Designing a minibinder against biotin carboxyl carrier protein

The target is the biotin carboxyl carrier protein of acetyl-CoA carboxylase from Chloroflexota, or possibly one domain of it.

Target sequence: MDQVVRRFTLILDGQRHEVEWEGDRVLVNGQPFAVEFPEEGVVVVDGRRHEVEVREREALVDGIAHTYQVDGLEEQGPEAAPAPRSGDQRPMPSGADAVTAIMPGKIIQVLVEEGQEVQAGQVVCVLEAMKMQNELRAPRAGKVVQVRVRPGQDVELGEVLVALE

The binder is a helical protein of 86 residues.

Starting sequence: SPSWEAARREMVAFFEREIAEAGPEEAEMLRMFREMTVRLFDREVRAAREAGDEERAEGYARYINYQAEYVFEQMYERMRERRRRQ

Predicted structure:
Amino acid sequence: MDQVVRRFTLILDGQRHEVEWEGDRVLVNGQPFAVEFPEEGVVVVDGRRHEVEVREREALVDGIAHTYQVDGLEEQGPEAAPAPRSGDQRPMPSGADAVTAIMPGKIIQVLVEEGQEVQAGQVVCVLEAMKMQNELRAPRAGKVVQVRVRPGQDVELGEVLVALE
Amino acid sequence: SPSWEAARREMVAFFEREIAEAGPEEAEMLRMFREMTVRLFDREVRAAREAGDEERAEGYARYINYQAEYVFEQMYERMRERRRRQ
């Protein structure tokens, strides 16, 4: 038994489902299903093939759209994000004047304020997307001139979150 | 070819390689991440190019690759840490 077990609540089309996922086995409200992912966009559940496309707030299953929300996935708040790469000595990209959302999601934390000095690689906010909390970092040293988001706010792809001077 | 075009090719190649070597759950997450990252890249870089601003196009290309790399490392480290606990 060397499998990682994940437990979360899936709210699908407004209905709550308790999910426990270990390897190729998924329990939904205690009922077990065998799952396989043979190719992109396809899930096999107990031998039955389904075409699935997962979007920001909906999943298309066999062409039918279902709204969804995942609760409890990686919600352990004080889980330290993996330490920034030690000795982050890579040259920082030039020309980046803002931290923007690289995927749509929900802002969980904002770790900087207007007027604050930041360094290259410093975490400025935490974005929940793809069932994970993702740290977004300052691309260069600079002064924060604008914070455009708050915890709990939904953001779209490419939305400016923090502007640097 | 322009450096942002080479950066795009390298980014896509990186995702394809990592997806091919990943487990099923990780591959699905990486495909979604690739899709969003490429979409953002193409939109922002092309907008800068159409405005004639090559410096901004290169800056956005480097920024997007920079953030994508950090997010990927974060995902990878979390998966590795979970495996160590088994």

The site on the target spans strand residues Ala98 to Thr100 and Met132 to Arg137, together with loop residues including Ile102, Met103, Met130, Pro139 and Leu157. Helices 2 and 3 of the binder face it. All structures and binding outcomes here come from a prediction model, not from measurement. Each round changes the incumbent, the best design so far, and is judged against it.

1. What does R56T/R62Y/E69Q/R78Q do to the starting design? Result: A large predicted gain makes this variant the incumbent. All four changes lie in helix 3. The binder's Arg62 has no lasting contact, whereas Tyr62 lies against the target's Ala96 and Pro139 and hydrogen bonds to the Pro139 backbone. Gln78 keeps the arginine's contact with target Met132 and adds a hydrogen bond to the Gln133 backbone. Thr56 only grazes the target, and position 69 stays clear of it. The pose shifts too, bringing the binder's Met75 onto target Met103 and its Met79 onto Met132. An aromatic ring suits a proline surface, but no single change can be credited.

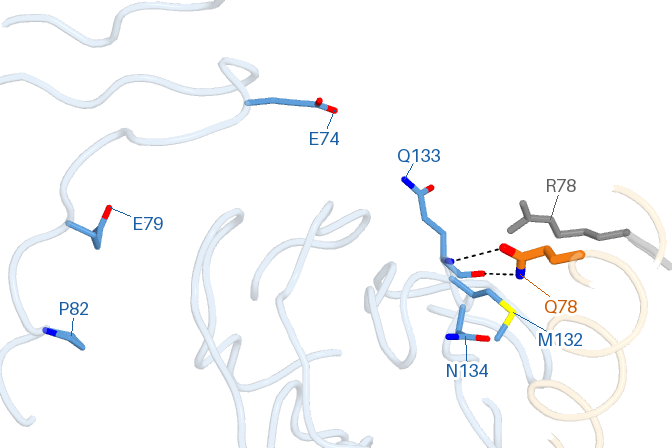
R78Q near target Met132, Gln133 and Asn134, with the old side chain in gray, the new one in orange and target residues in blue. Throughout, dashed lines are the polar contacts of just the one model drawn; a bond that most other predictions lack is treated as absent in the text.

2. How does M29L fare in helix 2? Result: It is expected to hurt, and the incumbent stays. The binder's Met29 rests on the target's Met130, which the shorter, branched leucine hardly reaches. Binder Met36 also loses touch with Met130. Reach and flexibility probably matter here, beyond simply being nonpolar.

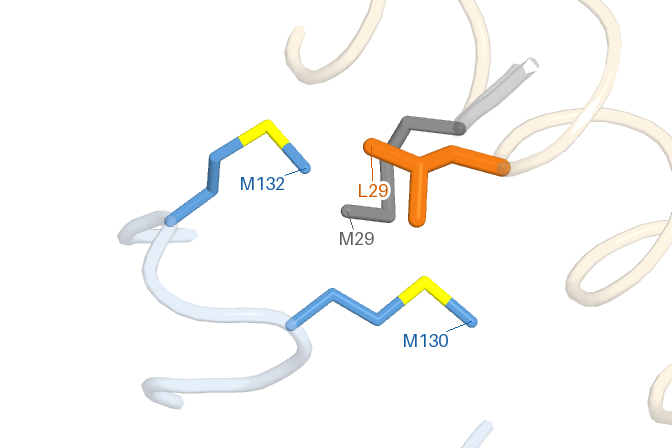
M29L beside target Met130 and Met132.

3. What follows from F33L/Q74R? Result: The pair scores far below the incumbent and is dropped. No reliable pose emerges, so only the old contacts can be read. The binder's Phe33 covers target Ile102 and Met103, while its Gln74 lies along Asn134 and Glu135 and hydrogen bonds to the Glu135 backbone. Leucine offers less surface, and arginine may not reproduce the amide's geometry. Either could be responsible.

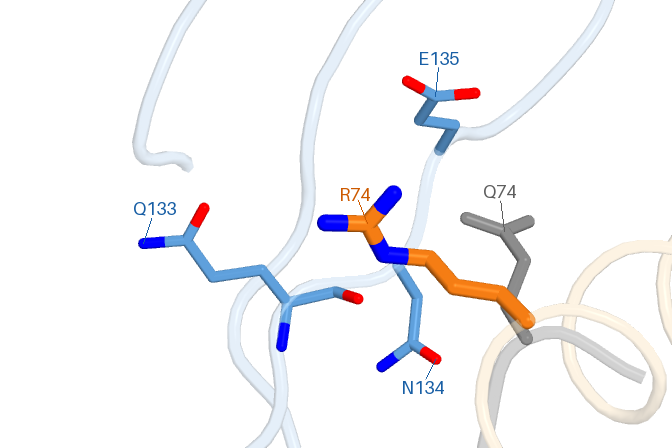
Q74R, overlaid on the incumbent's pose, with target Gln133, Asn134 and Glu135.

4. What about exchanging two methionines, with M29F/M75V? Result: This is computed to be strongly unfavorable and is not kept. The model cannot place the variant with confidence. In the incumbent, Met29 meets the target's Met130, and Met75 spans its Met103 and Met132. A rigid ring and a short valine may both mould poorly to these flexible side chains, though their effects are not separated.

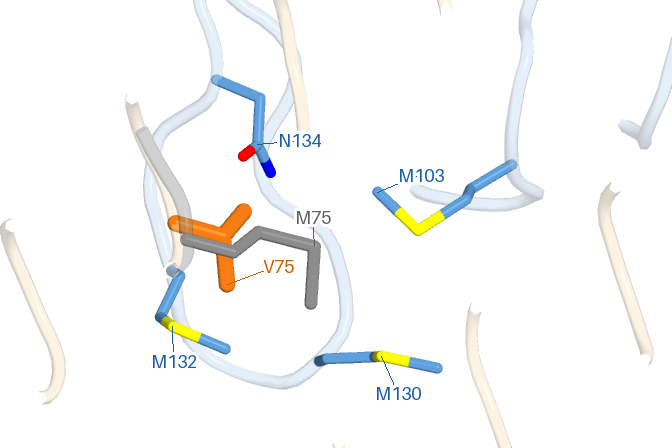
M75V, overlaid on the incumbent's pose, among target Met103, Met130, Met132 and Asn134.

5. What is the effect of L40F in helix 2? Result: The calculation strongly disfavors it, so Leu40 remains. This binder leucine nestles against the target's Ile102 and Leu157, and with phenylalanine there is no trustworthy pose. Both side chains are hydrophobic, so the likely problem is the size or shape of the ring.

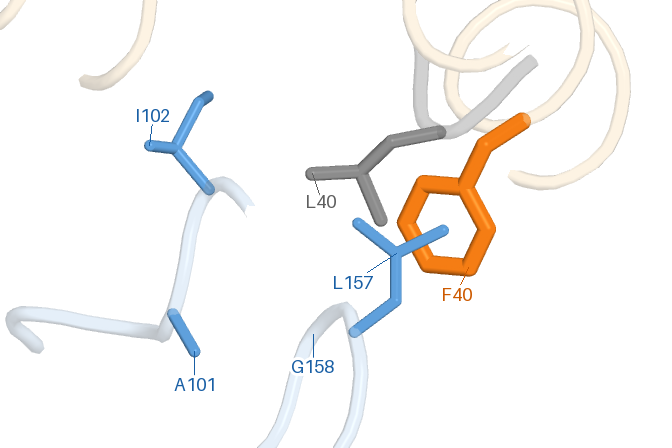
L40F, overlaid on the incumbent's pose, near target Ile102 and Leu157.

6. How does M32F/T37S/Y63F/I64H compare? Result: It brings a large predicted loss and is discarded. The binding pose becomes uncertain. In the incumbent, Met32 contacts target Met130, Thr37 and Ile64 brush Ile102, and Tyr63 sits on Val99, Thr100 and Pro139 while hydrogen bonding to the Thr100 backbone. Phenylalanine lacks the hydroxyl for that bond, and histidine puts a polar ring beside Ile102. Both are plausible costs, but neither is isolated.

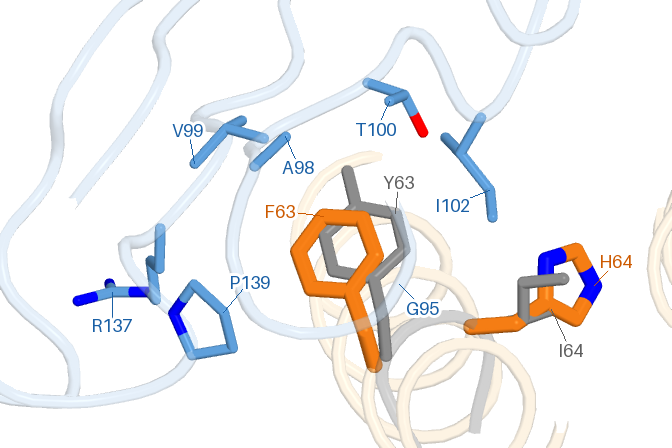
Y63F/I64H, overlaid on the incumbent's pose, with target Val99, Thr100, Ile102 and Pro139.

7. Where does Y60L/Y63N/Y70F/Q78R leave the design? Result: It scores below the incumbent, which stands. Three of the new binder residues keep their predecessors' contacts: Leu60 with target Gly95, Phe70 with Arg137, and Arg78 with Met132 and the Gln133 backbone. Asn63 still touches Pro139, but gives up Val99 and Thr100 and hydrogen bonds to the Gly95 and Ala98 backbones instead. That makes position 63 the leading suspect, its new bonds apparently not making up for the tyrosine.

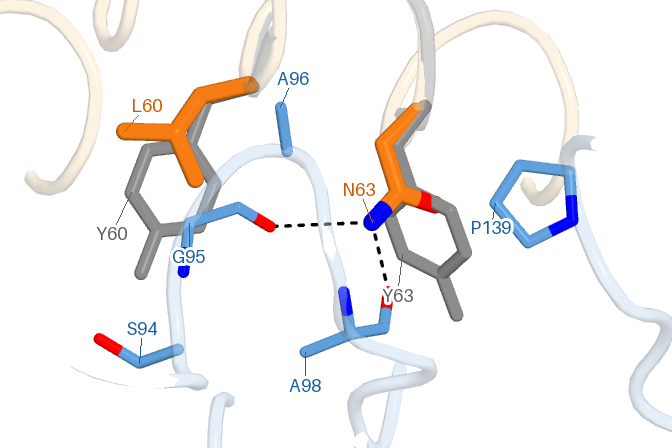
Y60L/Y63N near target Gly95, Ala98 and Pro139.

8. What happens when Y62R/Y63D puts charges in helix 3? Result: The pair is expected to hurt badly and is set aside. The binder's Arg62 forms a salt bridge with target Asp97, but loses the tyrosine's hold on Ala96 and Pro139. Asp63 keeps Pro139, leaves Val99 and Thr100, and places its negative charge near that same Asp97. Binder Met75 also slips off target Met103. Repulsion and lost ring contacts probably outweigh the salt bridge.

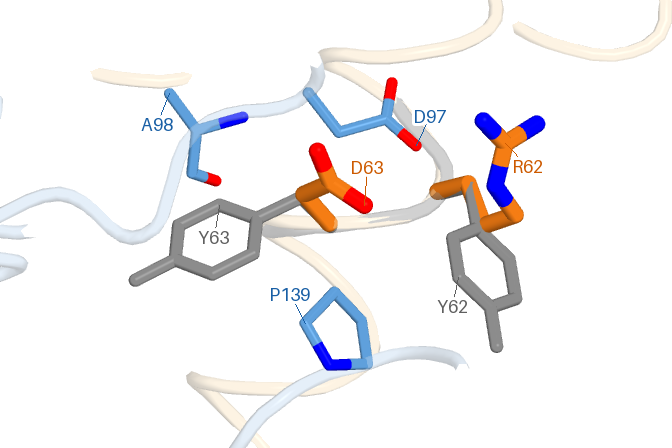
Y62R/Y63D with target Asp97, Ala98 and Pro139.

9. Does A7Y, in helix 1, make a difference? Result: The calculation favors it, and the variant becomes the incumbent. Neither alanine nor tyrosine at this binder position has a stable contact with the target, and binder Met36 actually loses its contact with target Met130. The contacts do not explain the gain.

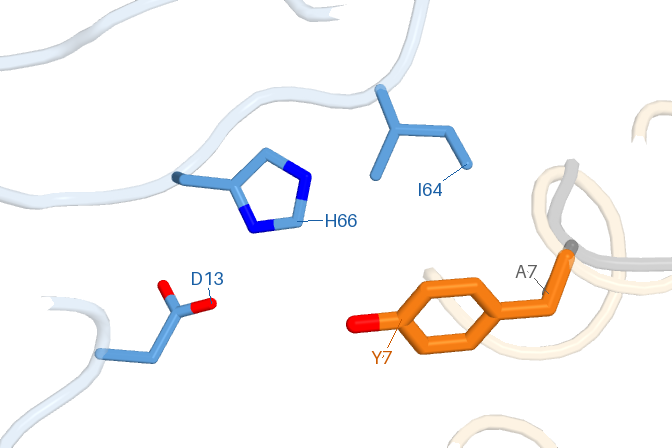
A7Y with target Asp13, Ile64 and His66.

10. And E10L/F14E, in the same helix? Result: This is a predicted loss, so neither change is carried forward. Neither position engages the target before or after. Replacing a phenylalanine with a charged residue might disturb the binder's own core, but the interface offers no explanation.

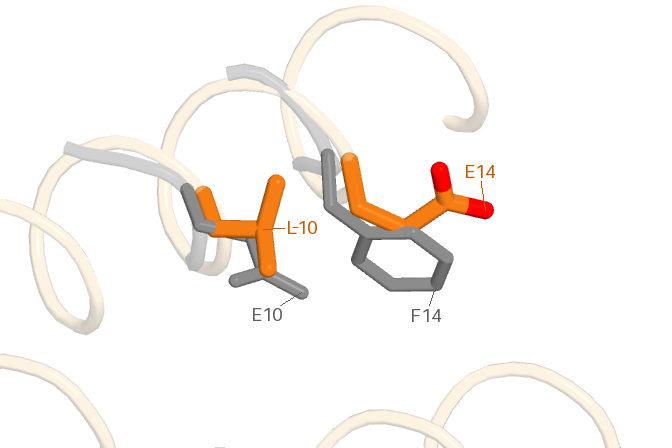
E10L/F14E, with no target residue near enough to draw.

11. What comes of T56R/Y60D in helix 3? Result: The variant scores above the incumbent and replaces it. Position 56 returns to its original arginine and stops grazing target Ser94 and Gly95. Asp60 only skims Gly95, where the tyrosine lay against it. Meanwhile the binder's Ile64 settles onto target Ile102. Close contact with Gly95 thus seems dispensable, and the tighter nonpolar fit may contribute, though neither change is tested alone.

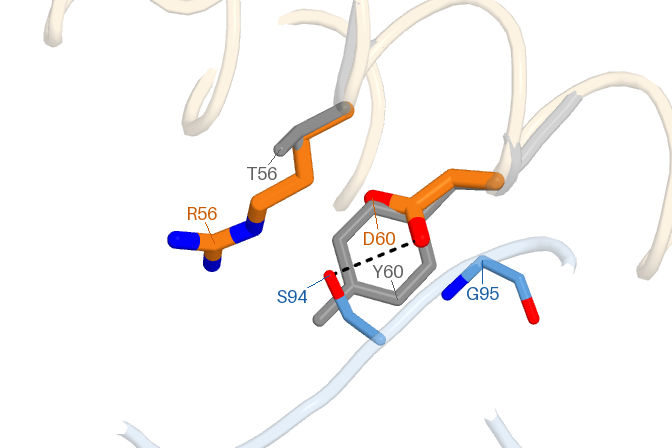
T56R/Y60D beside target Ser94 and Gly95.

12. How does F33W perform in helix 2? Result: It is computed to be unfavorable, and Phe33 stays. Tryptophan touches the same target residues, Ile102 and Met103, but the pose shifts and the binder's Glu10 picks up a hydrogen bond to target Ser86. The larger ring may fit only by displacing the binder.

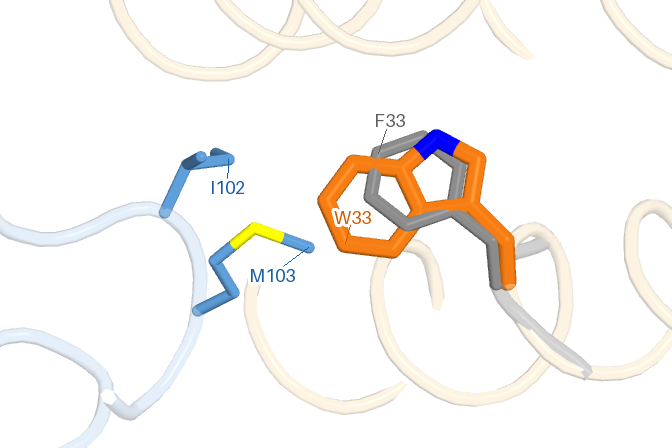
F33W against target Ile102 and Met103.

13. What does M29V/Y63N/Y66W/A68M do? Result: The set is heavily disfavored by the calculation and goes no further. The binder's Val29 makes only glancing contact with target Met130 and Met132, echoing the leucine of round 2. Asn63 again abandons Val99 and Thr100, bonding to the Gly95 backbone. Trp66 spreads over Gly121 and Arg137 to Pro139, but lacks the tyrosine's hydrogen bonds to the Gly121 and Ala138 backbones. Met68, like alanine, scarcely meets Ile102, and binder Ile64 loses its contact there. Several of these losses may add up.

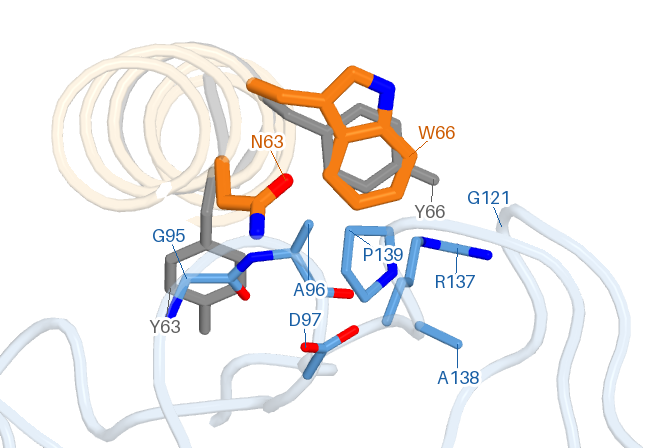
Y63N/Y66W with target Gly95, Gly121, Arg137, Ala138 and Pro139.

14. What about Y63L on its own? Result: The predicted loss is large, and the incumbent is unchanged. Leucine touches target Ala98 and Pro139, but loses Val99, Thr100 and the backbone hydrogen bond. The binder's Ile64 and Gln67 also come away from Ile102. Helix 1 gains contacts with target Arg85 and Arg90, evidently without compensating. This round isolates position 63, and suggests that tyrosine's combination of ring and hydroxyl is what the leucine, asparagine, aspartate and phenylalanine variants are missing.

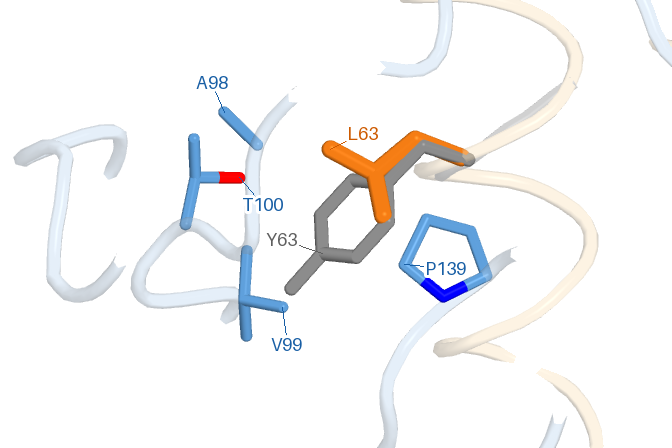
Y63L near target Ala98, Val99, Thr100 and Pro139.

15. How does R39Y in helix 2 compare? Result: The calculation rates it about level with the incumbent, which is retained. The binder's Arg39 has no persistent contact in the incumbent, while tyrosine leans on target Leu157. A salt bridge also appears between binder Glu10 and target Arg90. Added contacts need not improve predicted binding, perhaps because these lie at the margins.

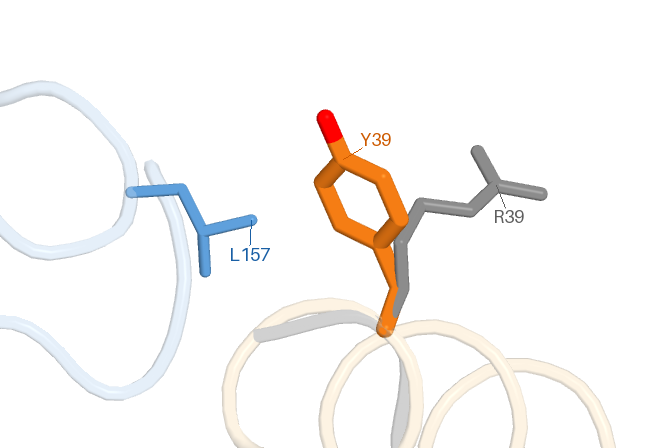
R39Y beside target Leu157.

16. What is the outcome of R46L/V71T? Result: It is expected to hurt considerably and is not adopted. Binder position 46 stays away from the target in both forms. Thr71 touches target Ile102 and Asn134 as valine does, but brings a hydroxyl to a largely nonpolar spot, and binder Ile64 loses Ile102. New polar links, from binder Gln67 to the Glu135 backbone and from binder Glu10 to Arg90, do not rescue it. Burying the hydroxyl is a plausible cost, although R46L could affect the binder's fold.

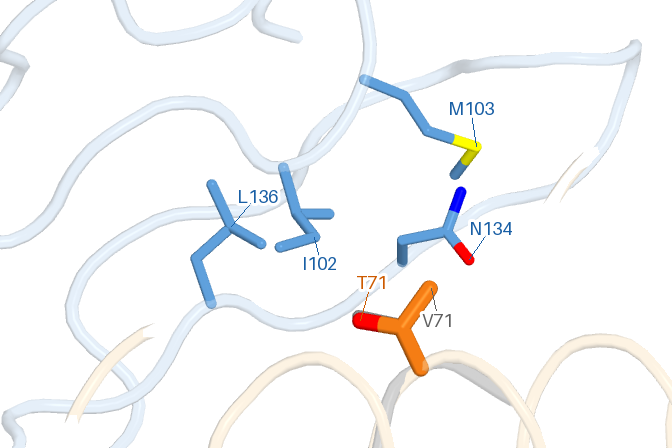
V71T among target Ile102, Met103, Asn134 and Leu136.

The best design overall comes from round 11 and carries A7Y/Y60D/R62Y/E69Q/R78Q relative to the start. It scores far above the starting design, and its interface is predicted with confidence.

Final sequence: SPSWEAYRREMVAFFEREIAEAGPEEAEMLRMFREMTVRLFDREVRAAREAGDEERAEGDAYYINYQAQYVFEQMYEQMRERRRRQ

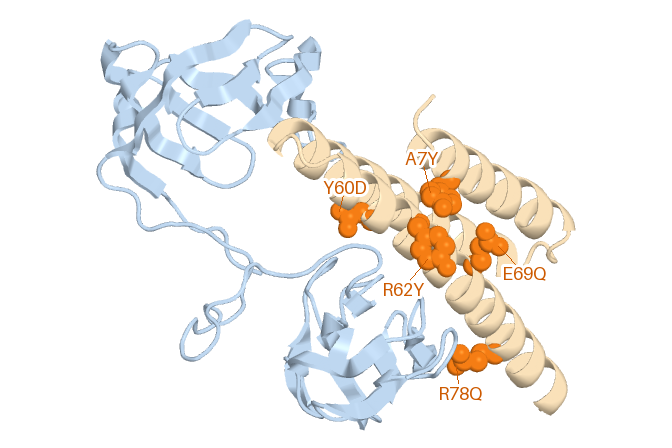
The whole final complex, with the target in pale blue, the binder in pale orange and side chains that differ from the start as orange spheres.

What does this target want from a binder? The predictions favor a closely fitted nonpolar surface over its Ile102, Met103 and Leu157, supplied by the binder's Phe33, Met36, Leu40, Ile64 and Val71. Larger rings at 33 and 40 are disfavored, and a polar residue at 71 is suspect. The target's Met130 and Met132 appear to suit long, flexible partners, with methionine preferred to leucine at binder position 29 and also retained at 75 and 79.

Around the target's Pro139, the predictions favor tyrosines that both cover the surface and hydrogen bond to backbone. The evidence is firmest for binder Tyr63, while that for Tyr62 and Tyr66 comes from combined changes. Along the target strand from Gln133 to Arg137, the binder's Gln67, Gln74 and Gln78 provide further backbone bonds, though arginine can also make the one at 78. The calculations argue against a negative charge at binder position 63, near target Asp97, and against giving up these central contacts for salt bridges at the edge.